Designing a minibinder for a Microviridae nonstructural protein

The target is a nonstructural protein from unclassified Microviridae, or possibly one domain of it.

Target sequence: MKLFSVFDSKASTFCIPFVSQNDSTALRDFAHAASDRNLEIGKYPTDFSLFRIGSFDKTTGVVVPEATPVSLGVAASLINFEG

Starting binder sequence: SERLIHQVLVSAFVPLADVSSNPEVDELRKAALAGEGDLEALADRFDTLYEEALAETRAEGVDDDPDVQLAVRMAGDFRSGVRRLIARLNQ

A model of the two together, with the target as the first chain:
């Protein structure tokens, strides 16, 4: 499992972190959220970016943080693929 | 805009990295994040790395793994989307 968070550039904060199977699953879910105009991410897609922030070992319970959050992209760049 | 297409390429290299062992994929993601590199050249390199990743998944016998199938589909969708965006920019 990997750990992710969405960065809100207007609030200068990371949202509550979440787990996903891999980067592709997190990005798919983020792209879906970006295309939903009822969600903040969908309303202001230039303000939100997806980051991988670490890994989580389901067997040991160990969390290993990334040395620096890894950008997986901005929500605005994902909208064009929902069409 | 060229900056938007660089931003799309950042995300495009993500699923490709899930199915490719080539470290160049992450190097190109970082370059795109910095807004660096010619868009046509990045798209051409993506195409090559994508085809190599497809061959790699078949050779490893993992091409029916659901996680691999998702990453391959997403990378393929980005491949097509990047080409459409570049074509529109050149109009």
């Amino acid at each position: 499992m990997k750990l992710f968070s969405v960065f809100d550039s207007k609030a200068s904060t990371f949202c509550i972190p979440f787990v996903s199977q891999n980067d592709s699953t997190a990005l798919r879910d983020f792209a879906h959220a970006a295309s939903d105009r009822n969600l903040e991410i969908g309303k202001y897609p230039t303000d939100f970016s997806l980051f991988r922030i670490g890994s989580f070992d389901k067997t040991t319970g160990v969390v290993v943080p990334e040395a620096t959050p890894v950008s997986l992209g901005v929500a605005a760049s994902l909208i064009n693929f929902e069409g | 805009s060229e900056r938007l297409i660089h931003q799309v390429l950042v995300s495009a290299f993500v699923p490709l990295a899930d199915v490719s062992s080539n470290p160049e994929v992450d190097e190109l993601r970082k370059a795109a994040l910095a807004g660096e590199g010619d868009l046509e050249a990045l798209a051409d390199r993506f195409d090559t790395l994508y085809e190599e990743a497809l061959a790699e998944t078949r050779a490893e016998g993992v091409d029916d793994d659901p996680d691999v199938q998702l990453a391959v589909r997403m990378a393929g969708d980005f491949r097509s989307g990047v080409r459409r965006l570049i074509a529109r920019l050149n109009q």

All structures here, and the effect of every substitution, come from computer prediction rather than measurement.

True or false: with F78S, the binder is predicted to bind less well than its parent, the best design so far.

Prediction: True, much less well. F78, on the binder's fourth helix, rests against target L27, L78 and F81. With serine there, no reliable bound arrangement emerges. A small polar group probably cannot replace the aromatic ring that covers this hydrophobic patch.

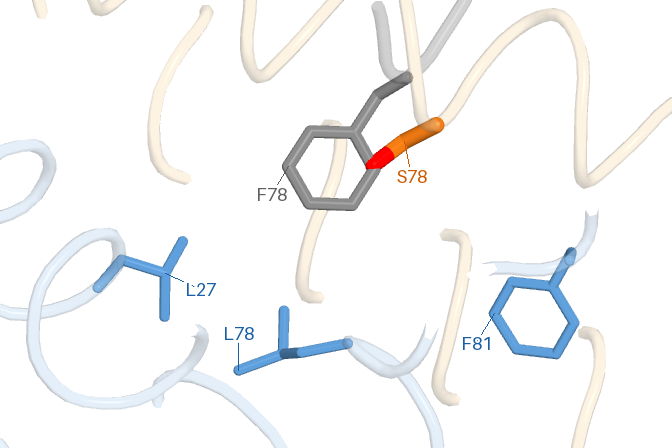
F78S beside target L27, L78 and F81, with the old side chain in gray, the new one in orange and target residues in blue. The close-ups each come from a single predicted structure, whose polar contacts are dashed; the description keeps to bonds found in a majority of the models.

Is S11Y predicted to be a gain-of-affinity substitution?

Prediction: No, it sharply reduces affinity. S11, on the binder's first helix, hydrogen-bonds to the backbone of L72 in a target strand. The tyrosine variant cannot be placed on the target with confidence. Tyrosine keeps a hydroxyl, but at the far end of a large ring, which likely needs more room than this site offers.

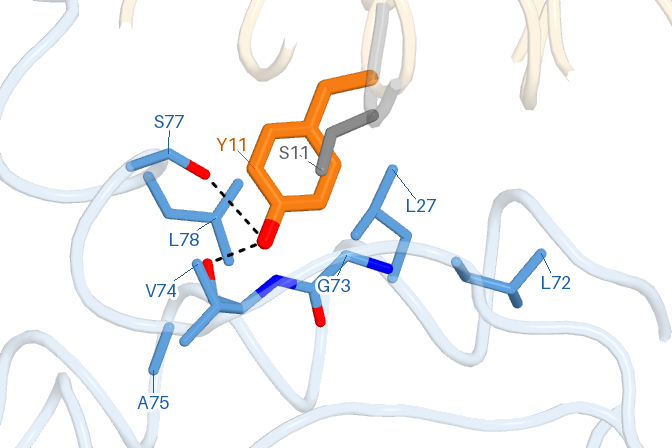
S11Y with target L27, L72, G73, V74, S77 and L78.

Is the D18H variant modelled as a poorer binder than the parent?

Prediction: Yes, a far poorer binder. D18, on the binder's first helix, hydrogen-bonds to both the side chain and the backbone of target S24, though it also lies near the like-charged target D23. Histidine removes that potential repulsion, yet leaves the binding mode uncertain. The bonds to S24 may be worth more than the repulsion costs.

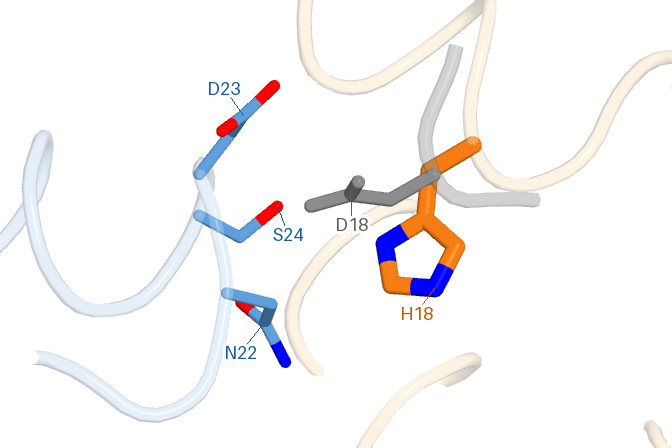
D18H with target N22, D23 and S24.

In short, what is the expected effect of D67Q on binding?

Prediction: It is expected to diminish binding greatly. D67, on the binder's fourth helix, hydrogen-bonds to Q21 in a target loop. The longer, neutral glutamine lies against Q21 and bonds to target N22 instead, while binder L70 loses contact with target S24. The new bond apparently does not make up for the old one and the disturbed packing nearby.

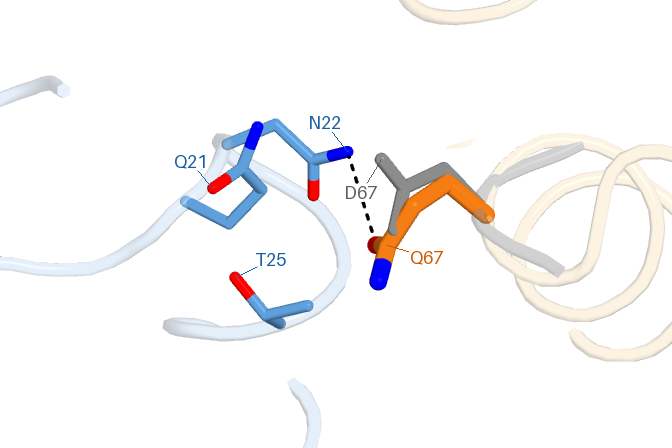
D67Q with target Q21, N22 and T25.

Suppose M74S is introduced. What happens to predicted binding?

Prediction: Binding drops steeply. M74, on the binder's fourth helix, lies across S24, L27 and R28 of a target helix. The serine variant has no dependable position on the target. Methionine's long, flexible, nonpolar chain can follow that surface, whereas serine is probably too short and polar to cover it.

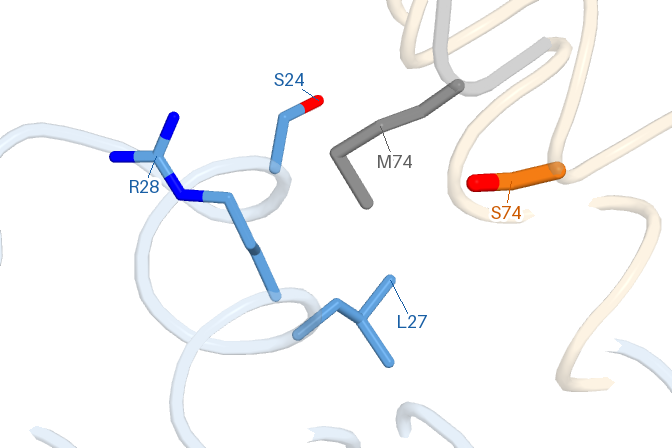
M74S with target S24, L27 and R28.

True or false: with D18N, the binder is predicted to bind less well than the parent.

Prediction: True, and by a wide margin. Asparagine is nearly the shape of aspartate, yet the bonds to target S24 give way to an unresolved complex. S24 sits at the start of a target helix, where exposed backbone NH groups welcome a negative charge. The failure of both asparagine and histidine suggests that the carboxylate itself matters.

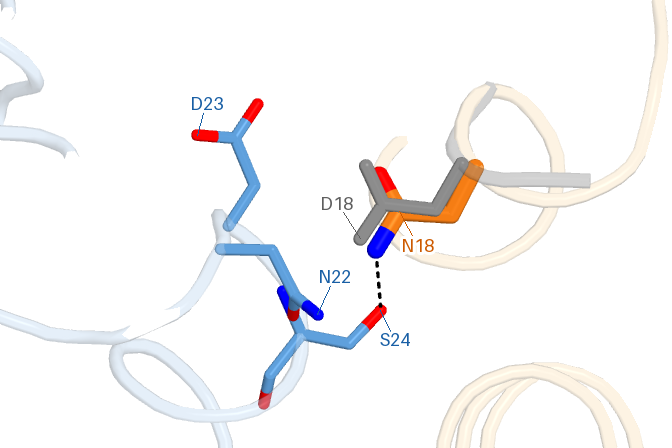
D18N with target N22, D23 and S24.

Is D18L predicted to be a gain-of-affinity substitution?

Prediction: No, affinity falls a long way. Leucine does settle against target N22 and S24, but it cannot form aspartate's hydrogen bonds. Nonpolar contact seems a poor exchange at this polar site. All three replacements remove the like charge near target D23, and none benefits overall.

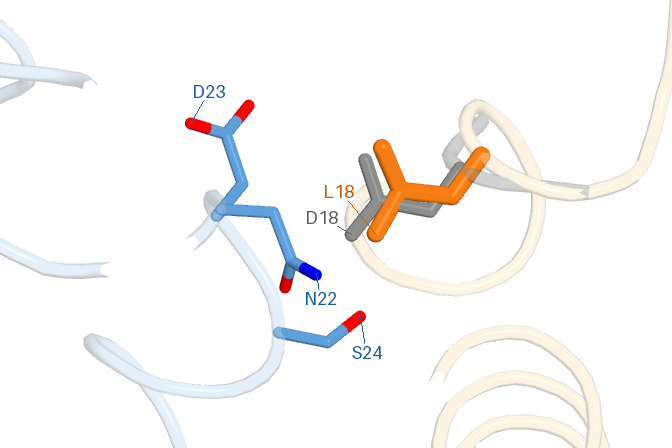
D18L with target N22, D23 and S24.

Is the L4F variant modelled as a poorer binder than the parent?

Prediction: No, it is a better binder. L4, near the start of the binder's first helix, touches target S77. Phenylalanine keeps that contact and also reaches N80 in the target's terminal loop. The broader ring plausibly covers more surface while staying hydrophobic. L4F is carried forward into the new parent.

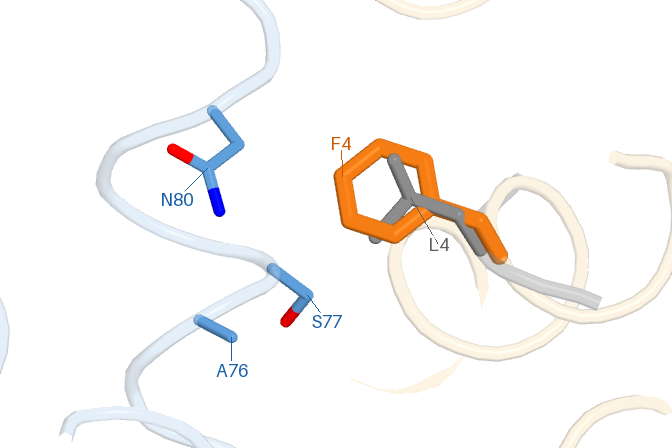
L4F with target A76, S77 and N80.

Briefly, what effect is V8Q expected to have on binding?

Prediction: It is expected to weaken binding severely. V8, one helical turn beyond binder F4, contacts target S77 and, in the starting design, F81. Glutamine stays against S77 and adds a hydrogen bond to its backbone, but does not contact F81. A compact nonpolar group appears to suit this spot better, perhaps because burying an amide costs more than the new bond returns.

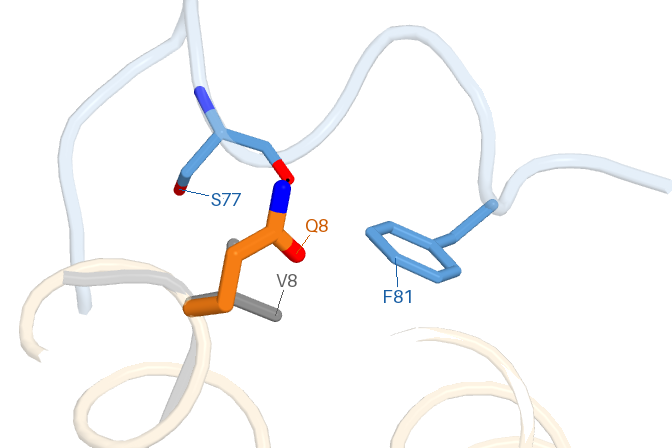
V8Q with target S77 and F81.

If S11K is introduced, what happens to predicted binding?

Prediction: Binding decreases greatly. In place of serine's bond to the backbone of target L72, lysine yields no trustworthy complex. It would bring a long, charged chain into largely nonpolar surroundings. Since the uncharged tyrosine also fares badly, limited space is the simplest explanation for both.

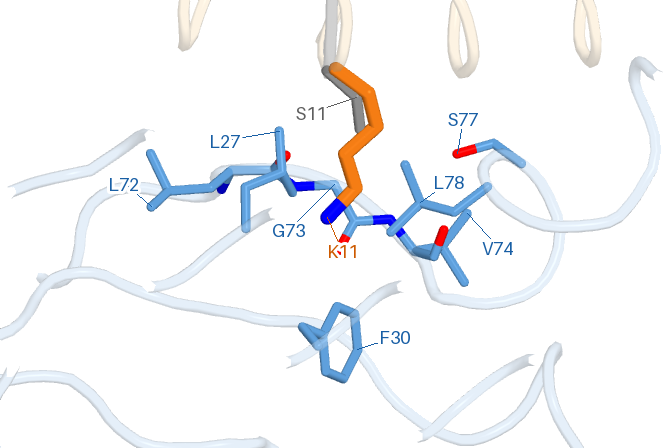
S11K, laid onto the earlier design's pose, with target L27, F30, L72, G73, V74, S77 and L78.

True or false: with M74Y, the binder is predicted to bind less well than the parent.

Prediction: True, it binds less well. Tyrosine keeps methionine's contacts with target L27 and R28 but gives up S24. The loss is milder than with serine, which suggests that bulk helps here, but that a rigid ring follows the target helix less closely than a flexible chain.

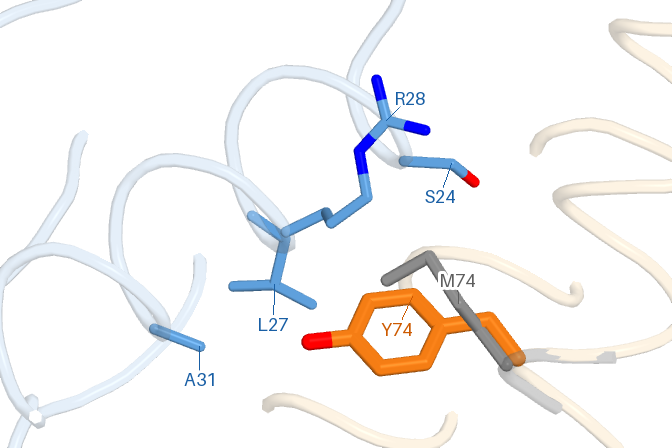
M74Y with target S24, L27, R28 and A31.

Is A71H predicted to be a gain-of-affinity substitution?

Prediction: No, it reduces affinity drastically. A71, on the binder's fourth helix, only grazes target S24, and with histidine the binder finds no convincing placement. The ring may crowd the region where binder D18, L70 and M74 all meet S24. A residue with little contact does not necessarily have room to grow.

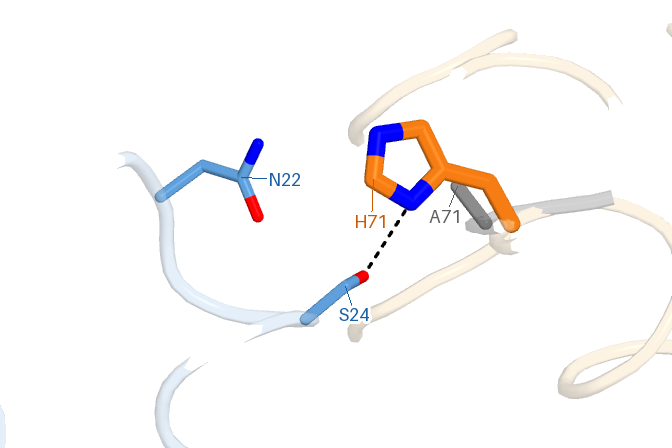
A71H with target N22 and S24.

Is the L70A variant modelled as a poorer binder than the parent?

Prediction: Yes, much poorer. L70, a turn before M74 on the binder's fourth helix, nestles against target S24, T25 and R28. Alanine makes no consistent contact with the target. These partners are polar, but their carbon atoms offer a packing surface that leucine reaches and a lone methyl group apparently cannot.

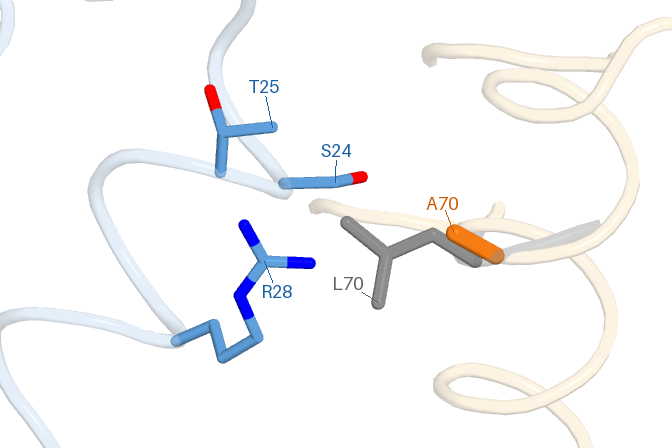
L70A with target S24, T25 and R28.

What is the expected effect of G81R on binding?

Prediction: It is expected to enhance binding. G81, on the binder's fourth helix, just brushes target F81. Arginine reaches across to hydrogen-bond with the backbone of target S77 and I79. Carbonyl groups left exposed at the end of a helix, as here, are good partners for its positively charged tip. Replacing glycine may also steady the binder's own helix. G81R joins L4F in the new parent.

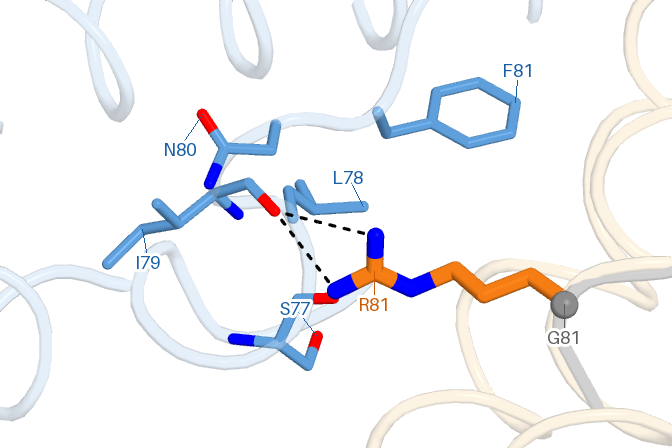
G81R with target S77, L78, I79, N80 and F81.

Suppose V10H is introduced. What happens to predicted binding?

Prediction: Binding falls substantially. V10, on the binder's first helix, skims target S71, L72 and G73. Histidine gains a hydrogen bond to the backbone of S71, but binder Q7 loses target V74, and binder S11 loses the contact it has with target L27 in the parent. The larger side chain seems to win its bond by unseating its neighbours.

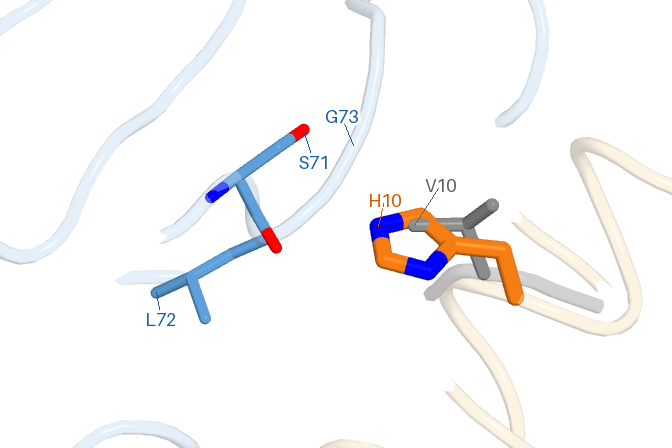
V10H with target S71, L72 and G73.

True or false: with F78L, the binder is predicted to bind less well than the parent.

Prediction: True, binding is weaker. Leucine retains target F81 but no longer reaches target L27 or L78. Binder F4 picks up target A76, while binder S11 loses target L27. The setback is smaller than serine caused in the starting design, suggesting that hydrophobicity does part of the job and phenylalanine's size does the rest.

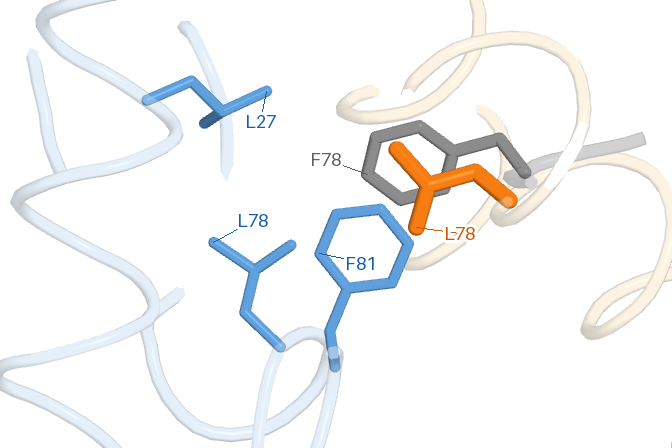
F78L with target L27, L78 and F81.

The best design overall carries L4F and G81R. It is predicted to bind far better than the starting design, with a confidently modelled interface.

Final binder sequence: SERFIHQVLVSAFVPLADVSSNPEVDELRKAALAGEGDLEALADRFDTLYEEALAETRAEGVDDDPDVQLAVRMAGDFRSRVRRLIARLNQ

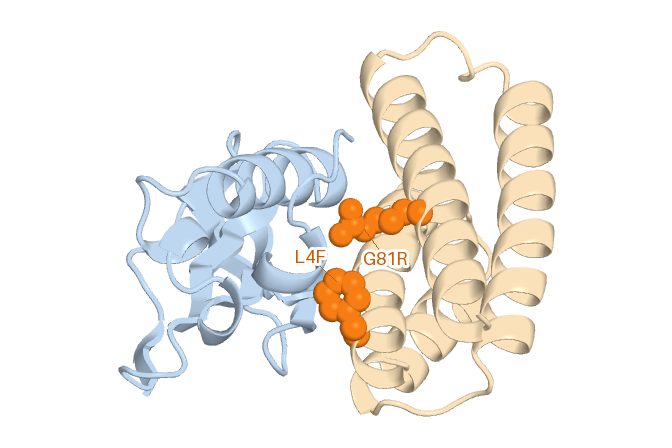
The final complex, with the target in pale blue, the binder in pale orange and the side chains that differ from the start as orange spheres.

What does this target want from a binder?

The predictions favor a hydrophobic core on the binder's fourth helix: aromatic F78 over target L27, L78 and F81, with flexible M74 and branched L70 along the target helix from S24 to R28. On the binder's first helix, they favor small S11 bonded to the backbone of target L72, compact V8 against target S77, and the carboxylate of D18 at target S24, despite nearby D23. Aspartate is also preferred to glutamine at binder position 67, although its bond to target Q21 is not evident in the final model. Binder Q7, V14, R29, L33 and D77 make contacts too, but are untested.

Both predicted gains come from larger side chains near the end of the target's last helix: binder F4 against target S77, and binder R81 bonded to the backbone of target S77 and I79. F4's contact with target N80 does not persist in the final model, so it may not be the reason for that gain.

The predictions argue against shrinking binder positions 70, 74 or 78, placing tyrosine at 74, adding bulk at 10, 11 or 71, or removing the charge at 18. They also caution against prizing a new hydrogen bond for its own sake: D67Q, V8Q and V10H each make one, yet each is predicted to bind far worse.